# Side-chain changes in an antibody Fv designed against FliJ

The starting design was an antibody Fv modelled against a helical stretch of the bacterial flagellar protein FliJ. All structures and binding outcomes described here were predicted computationally, and none was measured.

Target: MAKKKDKYRLQALLTIKERLKNRAEIVLAKAINQLEKEKKKLKKLEEEKEKIIQKQKDIRREFHEKVCTGISQAKESHVFVNFVRKLKDDQADKEREILQQKEVIEDAEVQVQRARRQYVDAAKEHRIMEKHKELWKKKVMAEMNRIEEREMDELGHVVHQMRRVL

Starting design: VH: QVQLQQPGAELVKPGASVKLSCKASGYTFTYYYIHWVKQRPGHGLEWIGEINPNNGDTNYNEKIQKKATLTADKSSSTAFMQLSSLTSEDSAVYYCARSFPRSPMSVWGAGTTVTVSS VL: DILLTQSPAILSVSPGERVSFSCRASQSINDELHWYQQRTNGSPRLLIKYASFLESGIPSRFSGSGSGTDFTLSINSVESEDIANYYCQQTYSTPYTFGSGTKLEIK

Here is the predicted structure of the unmutated complex.
């Protein structure tokens, strides 16, 4: 009687749903890691922009000091203006890179949201199969208990019958 | 600021070849795929293929009889599509478009009108 | 190849009405269905990506839904600037394919 307990007929499907859930979880983790990676790139670009801005401030201060001490004249003012213009062009280039990186981050956020939706859906499907298996186990256990109760009742009946005959 | 610049028109004779250009600006050219899309009047949009400018990898629509060859030049930030053995059926507007990998086309050029006429 | 069937071919609505565009895929493509708008003499413009994600810069009156094989683009209050052709497109597998389009007209 106990050996008649078969394995869950949908076990292969349960295993497939579990594998799909686990794969979706890995995809989600990779998407989150990619988003973090892109955010770190943005932080580096913003730090580089700040260095360019600081260099502009340093150059303006240095030139002001030279003018105030009488070391610099009009033609050095021309060189200073050209150098500051280059630094402003460098800043504009970096600002464009930052805007591009923000676009990359927005896309990475979409990929995280897509991966999360896929994981939630796969987890729901797997849980439905787990519940189905739990209900199947309860039915099998209830049937085994009924069989055991009948066997104990039958044994008691046989023992009772034997006492009357004896 | 992000732009894909295409010439407006090309007039070519049957049997000839044409090389269409798509000049990218305002972004890092090698970070995105470039797609090419054909639009004939009355036939809607037809994907021709894509190229990864970083490494030159391409995927083509095999149903277009391999008329197109996609290339990219990193130094000029320009993608190219060469169309060969032109017939009147190749008269169409050809768009280039930019996407992230395995993603929809978020930025489009204005298109180049190719007219194949004897 | 994945065939995308758009219906109807033409939609005629009054300003302010809600309109819905249908796109049906010949096989499941999960959420990898995107929607484009193309005005007369214009380039295609991405509206909705991955069935339901609104592209940056697109008005909130546009929305998308669906997964698997049946997808819907909706405009909750049509404006005159929405007169255009609308195309669905899949990126589930190469070759990427477009639907035949639905033309939106204003009465």
């Amino acid at each position: 009687m106990a050996k008649k307990k078969d394995k869950y007929r949908l076990q292969a499907l349960l295993t497939i749903k579990e594998r799909l859930k686990n794969r979706a979880e890995i995809v989600l983790a990779k998407a989150i890691n990619q988003l973090e990676k892109e955010k770190k790139k943005l932080k580096k670009l913003e730090e580089e922009k700040e260095k360019i801005i600081q260099k502009q401030k340093d150059i303006r201060r240095e030139f002001h000091e030279k003018v105030c001490t009488g070391i610099s004249q009009a033609k050095e003012s021309h060189v200073f203006v050209n150098f500051v213009r280059k630094l402003k062009d460098d800043q504009a280039d970096k600002e464009r890179e930052i805007l591009q990186q923000k676009e990359v981050i927005e896309d990475a956020e979409v990929q995280v949201q897509r991966a999360r939706r896929q994981y939630v859906d796969a987890a729901k499907e797997h849980r439905i199969m787990e519940k189905h298996k739990e209900l199947w186990k309860k039915k099998v256990m209830a049937e085994m208990n009924r069989i055991e109760e009948r066997e104990m009742d039958e044994l008691g009946h046989v023992v009772h019958q034997m006492r009357r005959v004896l | 600021q992000v732009q894909l610049q295409q010439p407006g028109a090309e007039l070519v004779k049957p049997g000839a070849s044409v090389k269409l250009s798509c000049k990218a600006s305002g972004y890092t050219f090698t970070y995105y795929y470039i797609h090419w899309v054909k639009q004939r009047p009355g036939h809607g949009l037809e994907w021709i293929g894509e190229i990864n400018p970083n490494n030159g990898d391409t995927n083509y629509n095999e149903k277009i009889q391999k008329k197109a060859t996609l290339t990219a030049d990193k130094s000029s930030s320009t993608a190219f599509m060469q169309l060969s053995s032109l017939t009147s059926e190749d008269s169409a507007v050809y768009y280039c478009a930019r996407s992230f990998p395995r993603s929809p086309m978020s930025v489009w050029g204005a298109g180049t009108t190719v007219t194949v006429s004897s | 190849d994945i065939l995308l069937t758009q219906s109807p071919a033409i939609l005629s609505v009054s300003p302010g009405e809600r309109v819905s565009f249908s796109c049906r895929a010949s096989q499941s493509i999960n959420d990898e269905l995107h929607w484009y708008q193309q005005r007369t003499n214009g380039s295609p413009r991405l509206l909705i990506k991955y069935a339901s994600f609104l592209e940056s810069g697109i008005p909130s009156r546009f929305s998308g839904s669906g997964s698997g094989t049946d997808f819907t683009l909706s405009i909750n209050s049509v404006e005159s600037e929405d007169i255009a052709n609308y195309y669905c497109q899949q990126t589930y597998s190469t070759p990427y394919t477009f639907g035949s389009g639905t033309k939106l007209e204003i009465k």

Numbering runs sequentially along each chain. H: and L: mark the binder's heavy and light chains, and target residues have no prefix.

On the heavy-chain side, H:T28 hydrogen-bonded to Q100, H:R98 formed a salt bridge with E103, and H:F100 lay against E103, V104 and D107. Farther along the helix, L:D31 formed a salt bridge with R114 and L:S52 hydrogen-bonded to R117. L:Y50 rested on V110 and R114 and hydrogen-bonded to Q111, while L:F53 covered V110, Q113, R114 and R117. Each variant was compared with its parent sequence, the best design up to that point.

## H:R98Y/L:Y50F

With H:R98Y/L:Y50F, predicted association with the target deteriorated sharply. The CDR-H3 change removed the positive charge paired with E103, and the CDR-L2 change removed the hydroxyl available to Q111. No reliable pose emerged, so new contacts could not be assigned.

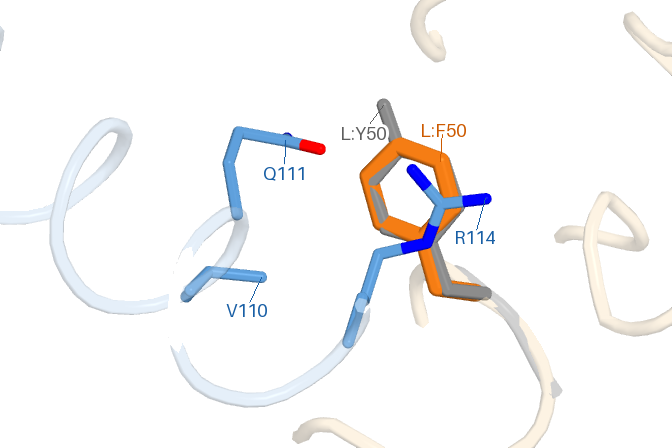
L:Y50F overlaid on the parent pose near V110, Q111 and R114, with the old side chain gray, the new one orange and target residues blue. Only one of the repeated predictions is pictured each time, with dashes for its possible hydrogen bonds; the description keeps to bonds found in a majority of the models.

## H:F100I/L:E32P

The H:F100I/L:E32P variant was predicted to perform far worse than the parent sequence. A β-branched side chain replaced the ring over E103, V104 and D107. In CDR-L1, proline replaced a glutamate that only grazed R114, possibly constraining the loop beside L:D31. The binder could not be placed with confidence.

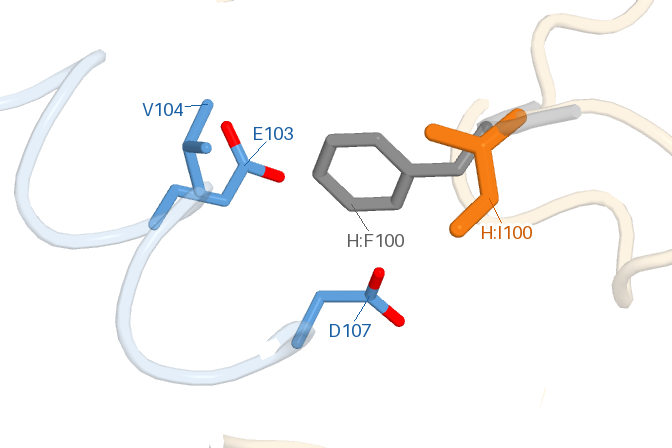
H:F100I overlaid on the parent pose near E103, V104 and D107.

## H:Y32L/L:Y50H

For H:Y32L/L:Y50H, modelled binding suffered badly. H:Y32, in CDR-H1, had lightly touched Q100, E103 and V104. Leucine removed its ring, while histidine offered V110 and R114 a smaller, more polar surface than L:Y50 had. Either could have mattered, as the pose was unresolved.

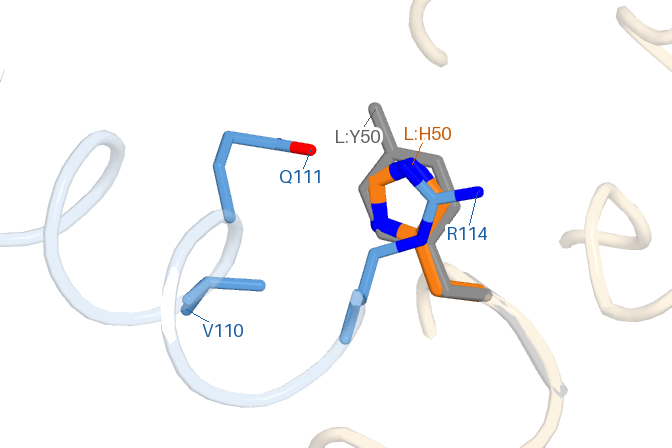
L:Y50H overlaid on the parent pose near V110, Q111 and R114.

## H:P53T/L:F53Y

In the H:P53T/L:F53Y variant, the binder's computed hold on the target was weaker. H:P53, in CDR-H2, had made no stable contact, although replacing a proline can loosen a loop. The light-chain change added a hydroxyl to the ring covering V110, Q113, R114 and R117. The pose was too uncertain to explain the loss.

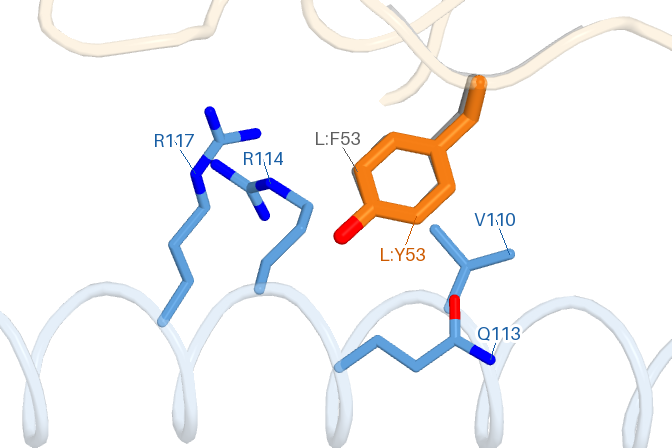
L:F53Y with V110, Q113, R114 and R117.

## H:F100W/L:Y50K

H:F100W/L:Y50K was expected to weaken binding. Tryptophan enlarged the ring over V104 and its acidic neighbours. Lysine replaced the ring beside R114 with a like charge, which may have been repelled, though no dependable pose was available to confirm this.

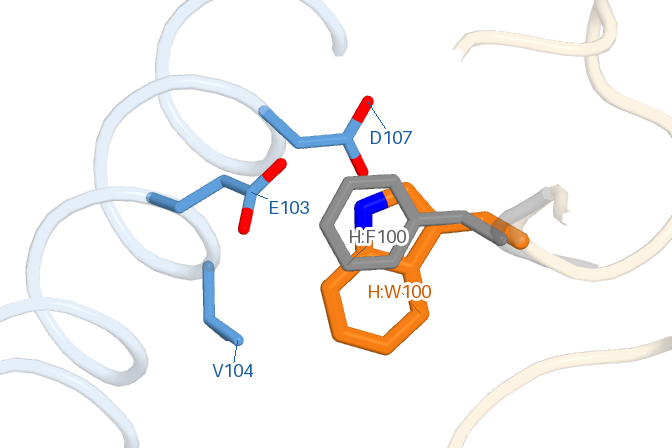
H:F100W overlaid on the parent pose near E103, V104 and D107.

## H:G26Y/L:Y50H

With H:G26Y/L:Y50H, modelled association deteriorated greatly, and placement was again uncertain. H:G26 had no persistent contact, but tyrosine may have strained CDR-H1 near H:T28. A second large loss involving L:Y50H suggested that histidine suited V110 and R114 poorly, although it was never tested alone.

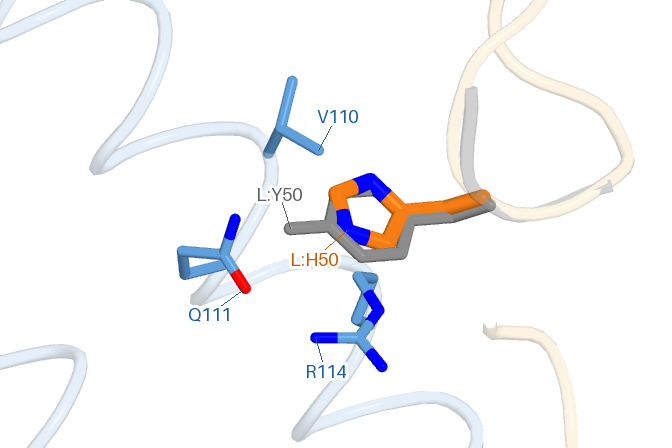
L:Y50H overlaid on the parent pose beside V110, Q111 and R114.

## H:F100T/L:F53L

The H:F100T/L:F53L variant performed much worse than the parent sequence in the prediction and yielded no trustworthy pose. Both changes shrank side chains that had lain against the helix. Threonine offered V104 little nonpolar surface, and leucine lacked a flat aromatic face for R114 and R117.

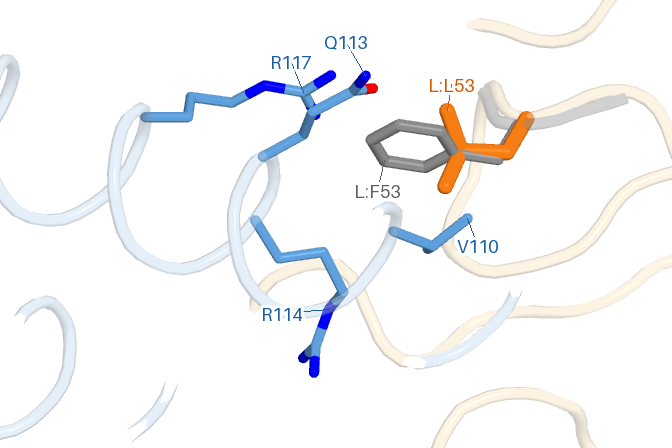
L:F53L overlaid on the parent pose near V110, Q113, R114 and R117.

## H:Y31W/L:Y50L

For H:Y31W/L:Y50L, predicted binding suffered heavily. Tryptophan added bulk at a CDR-H1 position that had only brushed Q100. Leucine kept L:50 hydrophobic but removed the ring against V110 and R114 and the hydroxyl near Q111. The binder's position was not resolved.

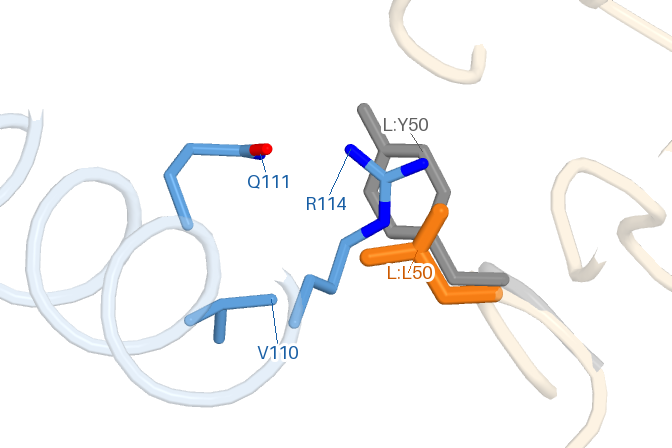
L:Y50L overlaid on the parent pose near V110, Q111 and R114.

## H:Y32F/L:S52T

In the H:Y32F/L:S52T variant, the predicted hold on the target was stronger. H:F32 packed against Q100, which the tyrosine had only grazed. L:T52 touched R117 lightly, without the serine's hydrogen bond. Losing the tyrosine hydroxyl may have let the ring settle closer, but the two contributions were not separated. This variant became the parent sequence.

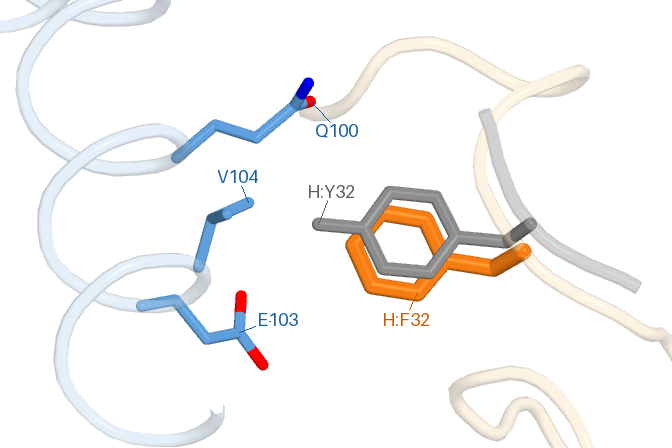
H:Y32F with Q100, E103 and V104.

## H:Y31S/H:S106N

H:Y31S/H:S106N was expected to improve binding. H:S31 kept only a slight contact with Q100, as the tyrosine had. In CDR-H3, H:N106 hydrogen-bonded to E103, where serine had made no lasting contact. The longer amide side chain plausibly reached the carboxylate better, although its effect was not isolated. L:Y50 lost its hydrogen bond to Q111, suggesting that this bond was dispensable. Both changes were carried into the new parent sequence.

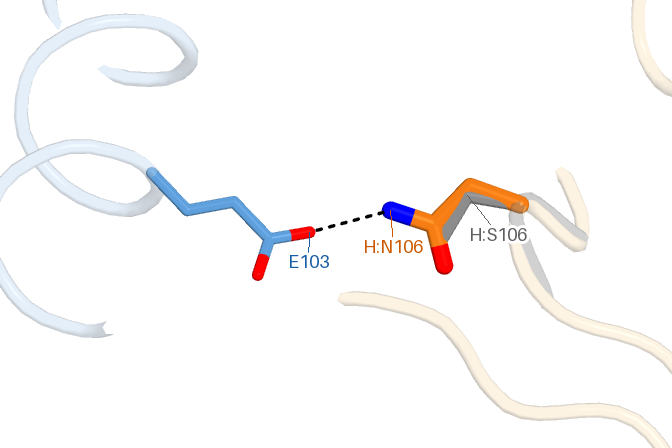
H:S106N with E103.

## H:F100L/L:D31N

With H:F100L/L:D31N, computed association fell steeply. Leucine replaced the ring over E103, V104 and D107. Asparagine kept the shape of L:D31 but removed the charge paired with R114. No convincing pose was found.

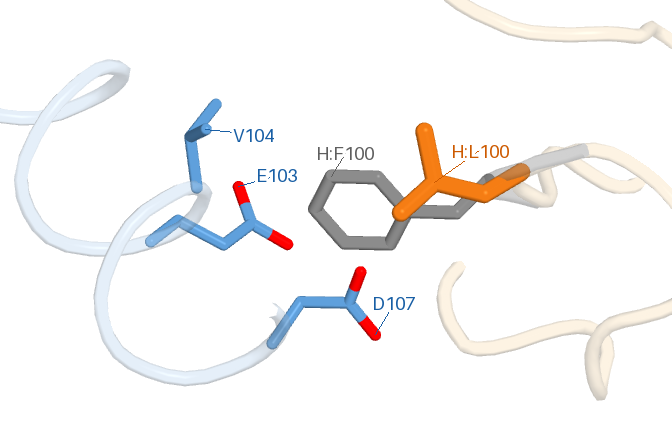
H:F100L overlaid on the parent pose near E103, V104 and D107.

## H:F100L/L:Y50F

The H:F100L/L:Y50F variant was predicted to perform on par with the parent sequence, which was retained. H:L100 still packed against V104 and D107, and H:F32 took up the packing on E103. L:F50 kept the contacts with V110 and R114. Since H:F100L was tolerated here, L:D31N was the likelier cause of the preceding loss. Similar reasoning pointed to H:R98Y in the first variant, although that had a different parent.

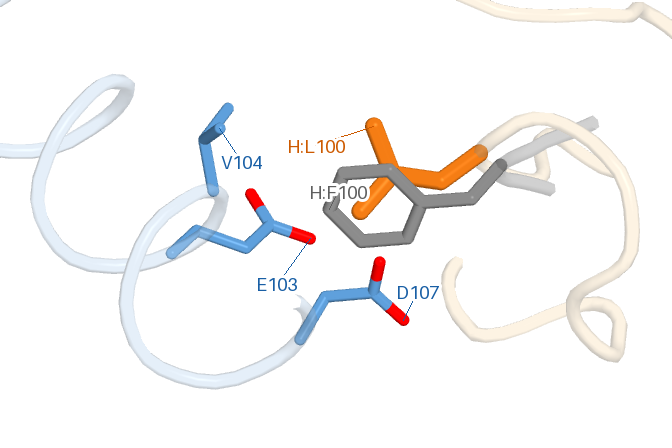
H:F100L with E103, V104 and D107.

## H:R98V/L:Y50T

For H:R98V/L:Y50T, modelled binding suffered severely. Valine could not form the salt bridge with E103, and threonine offered little to replace the ring on V110 and R114. The pose was indeterminate, leaving both explanations open.

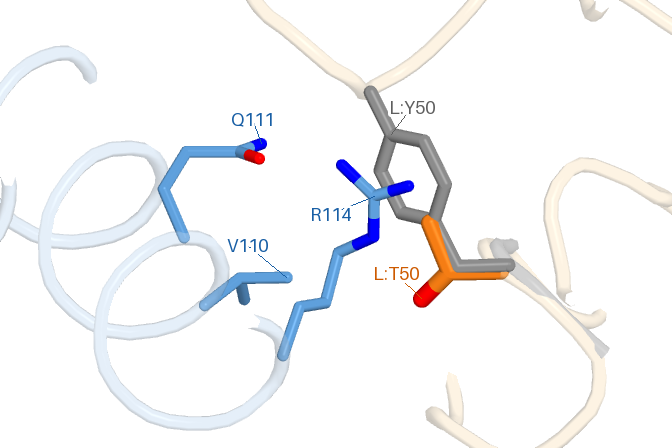
L:Y50T overlaid on the parent pose near V110, Q111 and R114.

## H:R98F/L:D31V

In the H:R98F/L:D31V variant, the computed hold on the target was far weaker, with no reliable placement. Nonpolar side chains replaced the charged partners of both E103 and R114. The result agreed with the earlier losses involving either position.

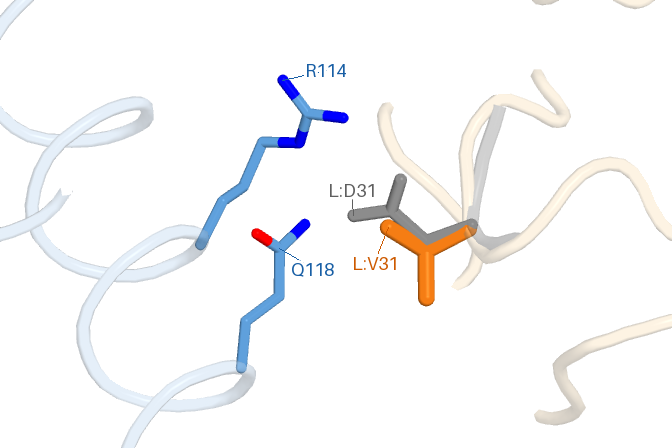
L:D31V overlaid on the parent pose near R114 and Q118.

## Final design

The best design carried H:Y31S/H:Y32F/H:S106N/L:S52T and was predicted to bind far better than the starting design. Its interface was modelled with moderate confidence. In the final model L:T52 did hydrogen-bond to R117, so that contact varied between predictions.

Final sequence: VH: QVQLQQPGAELVKPGASVKLSCKASGYTFTSFYIHWVKQRPGHGLEWIGEINPNNGDTNYNEKIQKKATLTADKSSSTAFMQLSSLTSEDSAVYYCARSFPRSPMNVWGAGTTVTVSS VL: DILLTQSPAILSVSPGERVSFSCRASQSINDELHWYQQRTNGSPRLLIKYATFLESGIPSRFSGSGSGTDFTLSINSVESEDIANYYCQQTYSTPYTFGSGTKLEIK

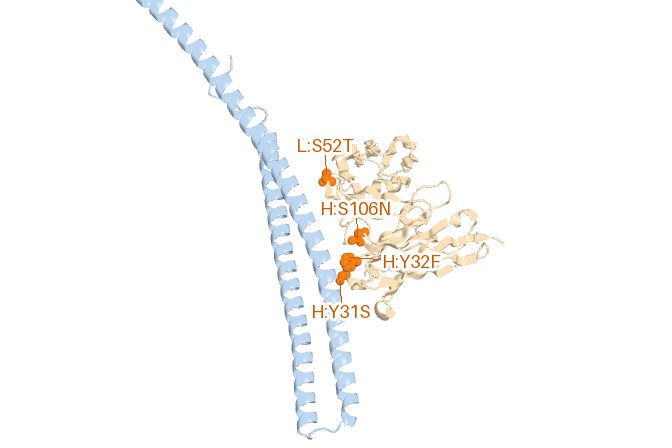
The final complex, with the target pale blue, the binder pale orange and the changed side chains as orange spheres.

## What the predictions favored

The predictions favored complementary charges flanking a nonpolar patch: arginine at H:98 for E103 and aspartate at L:31 for R114. Every variant that removed either charge was predicted to bind far worse, though always alongside a second change.

They also favored aromatic rings over V110 and the target's arginines, with tyrosine or phenylalanine at L:50 and phenylalanine at L:53. H:100 appeared to need a suitably shaped hydrophobic side chain on V104, either phenylalanine or, in one pairing, leucine. The improved design placed H:F32 against Q100 beside H:T28, an amide at H:106 toward E103, and small hydroxyl side chains at H:31 and L:52.

The changes to avoid, on this paired evidence, were neutralizing either salt bridge, placing histidine, lysine, leucine or threonine at L:50, and placing isoleucine, threonine or tryptophan at H:100.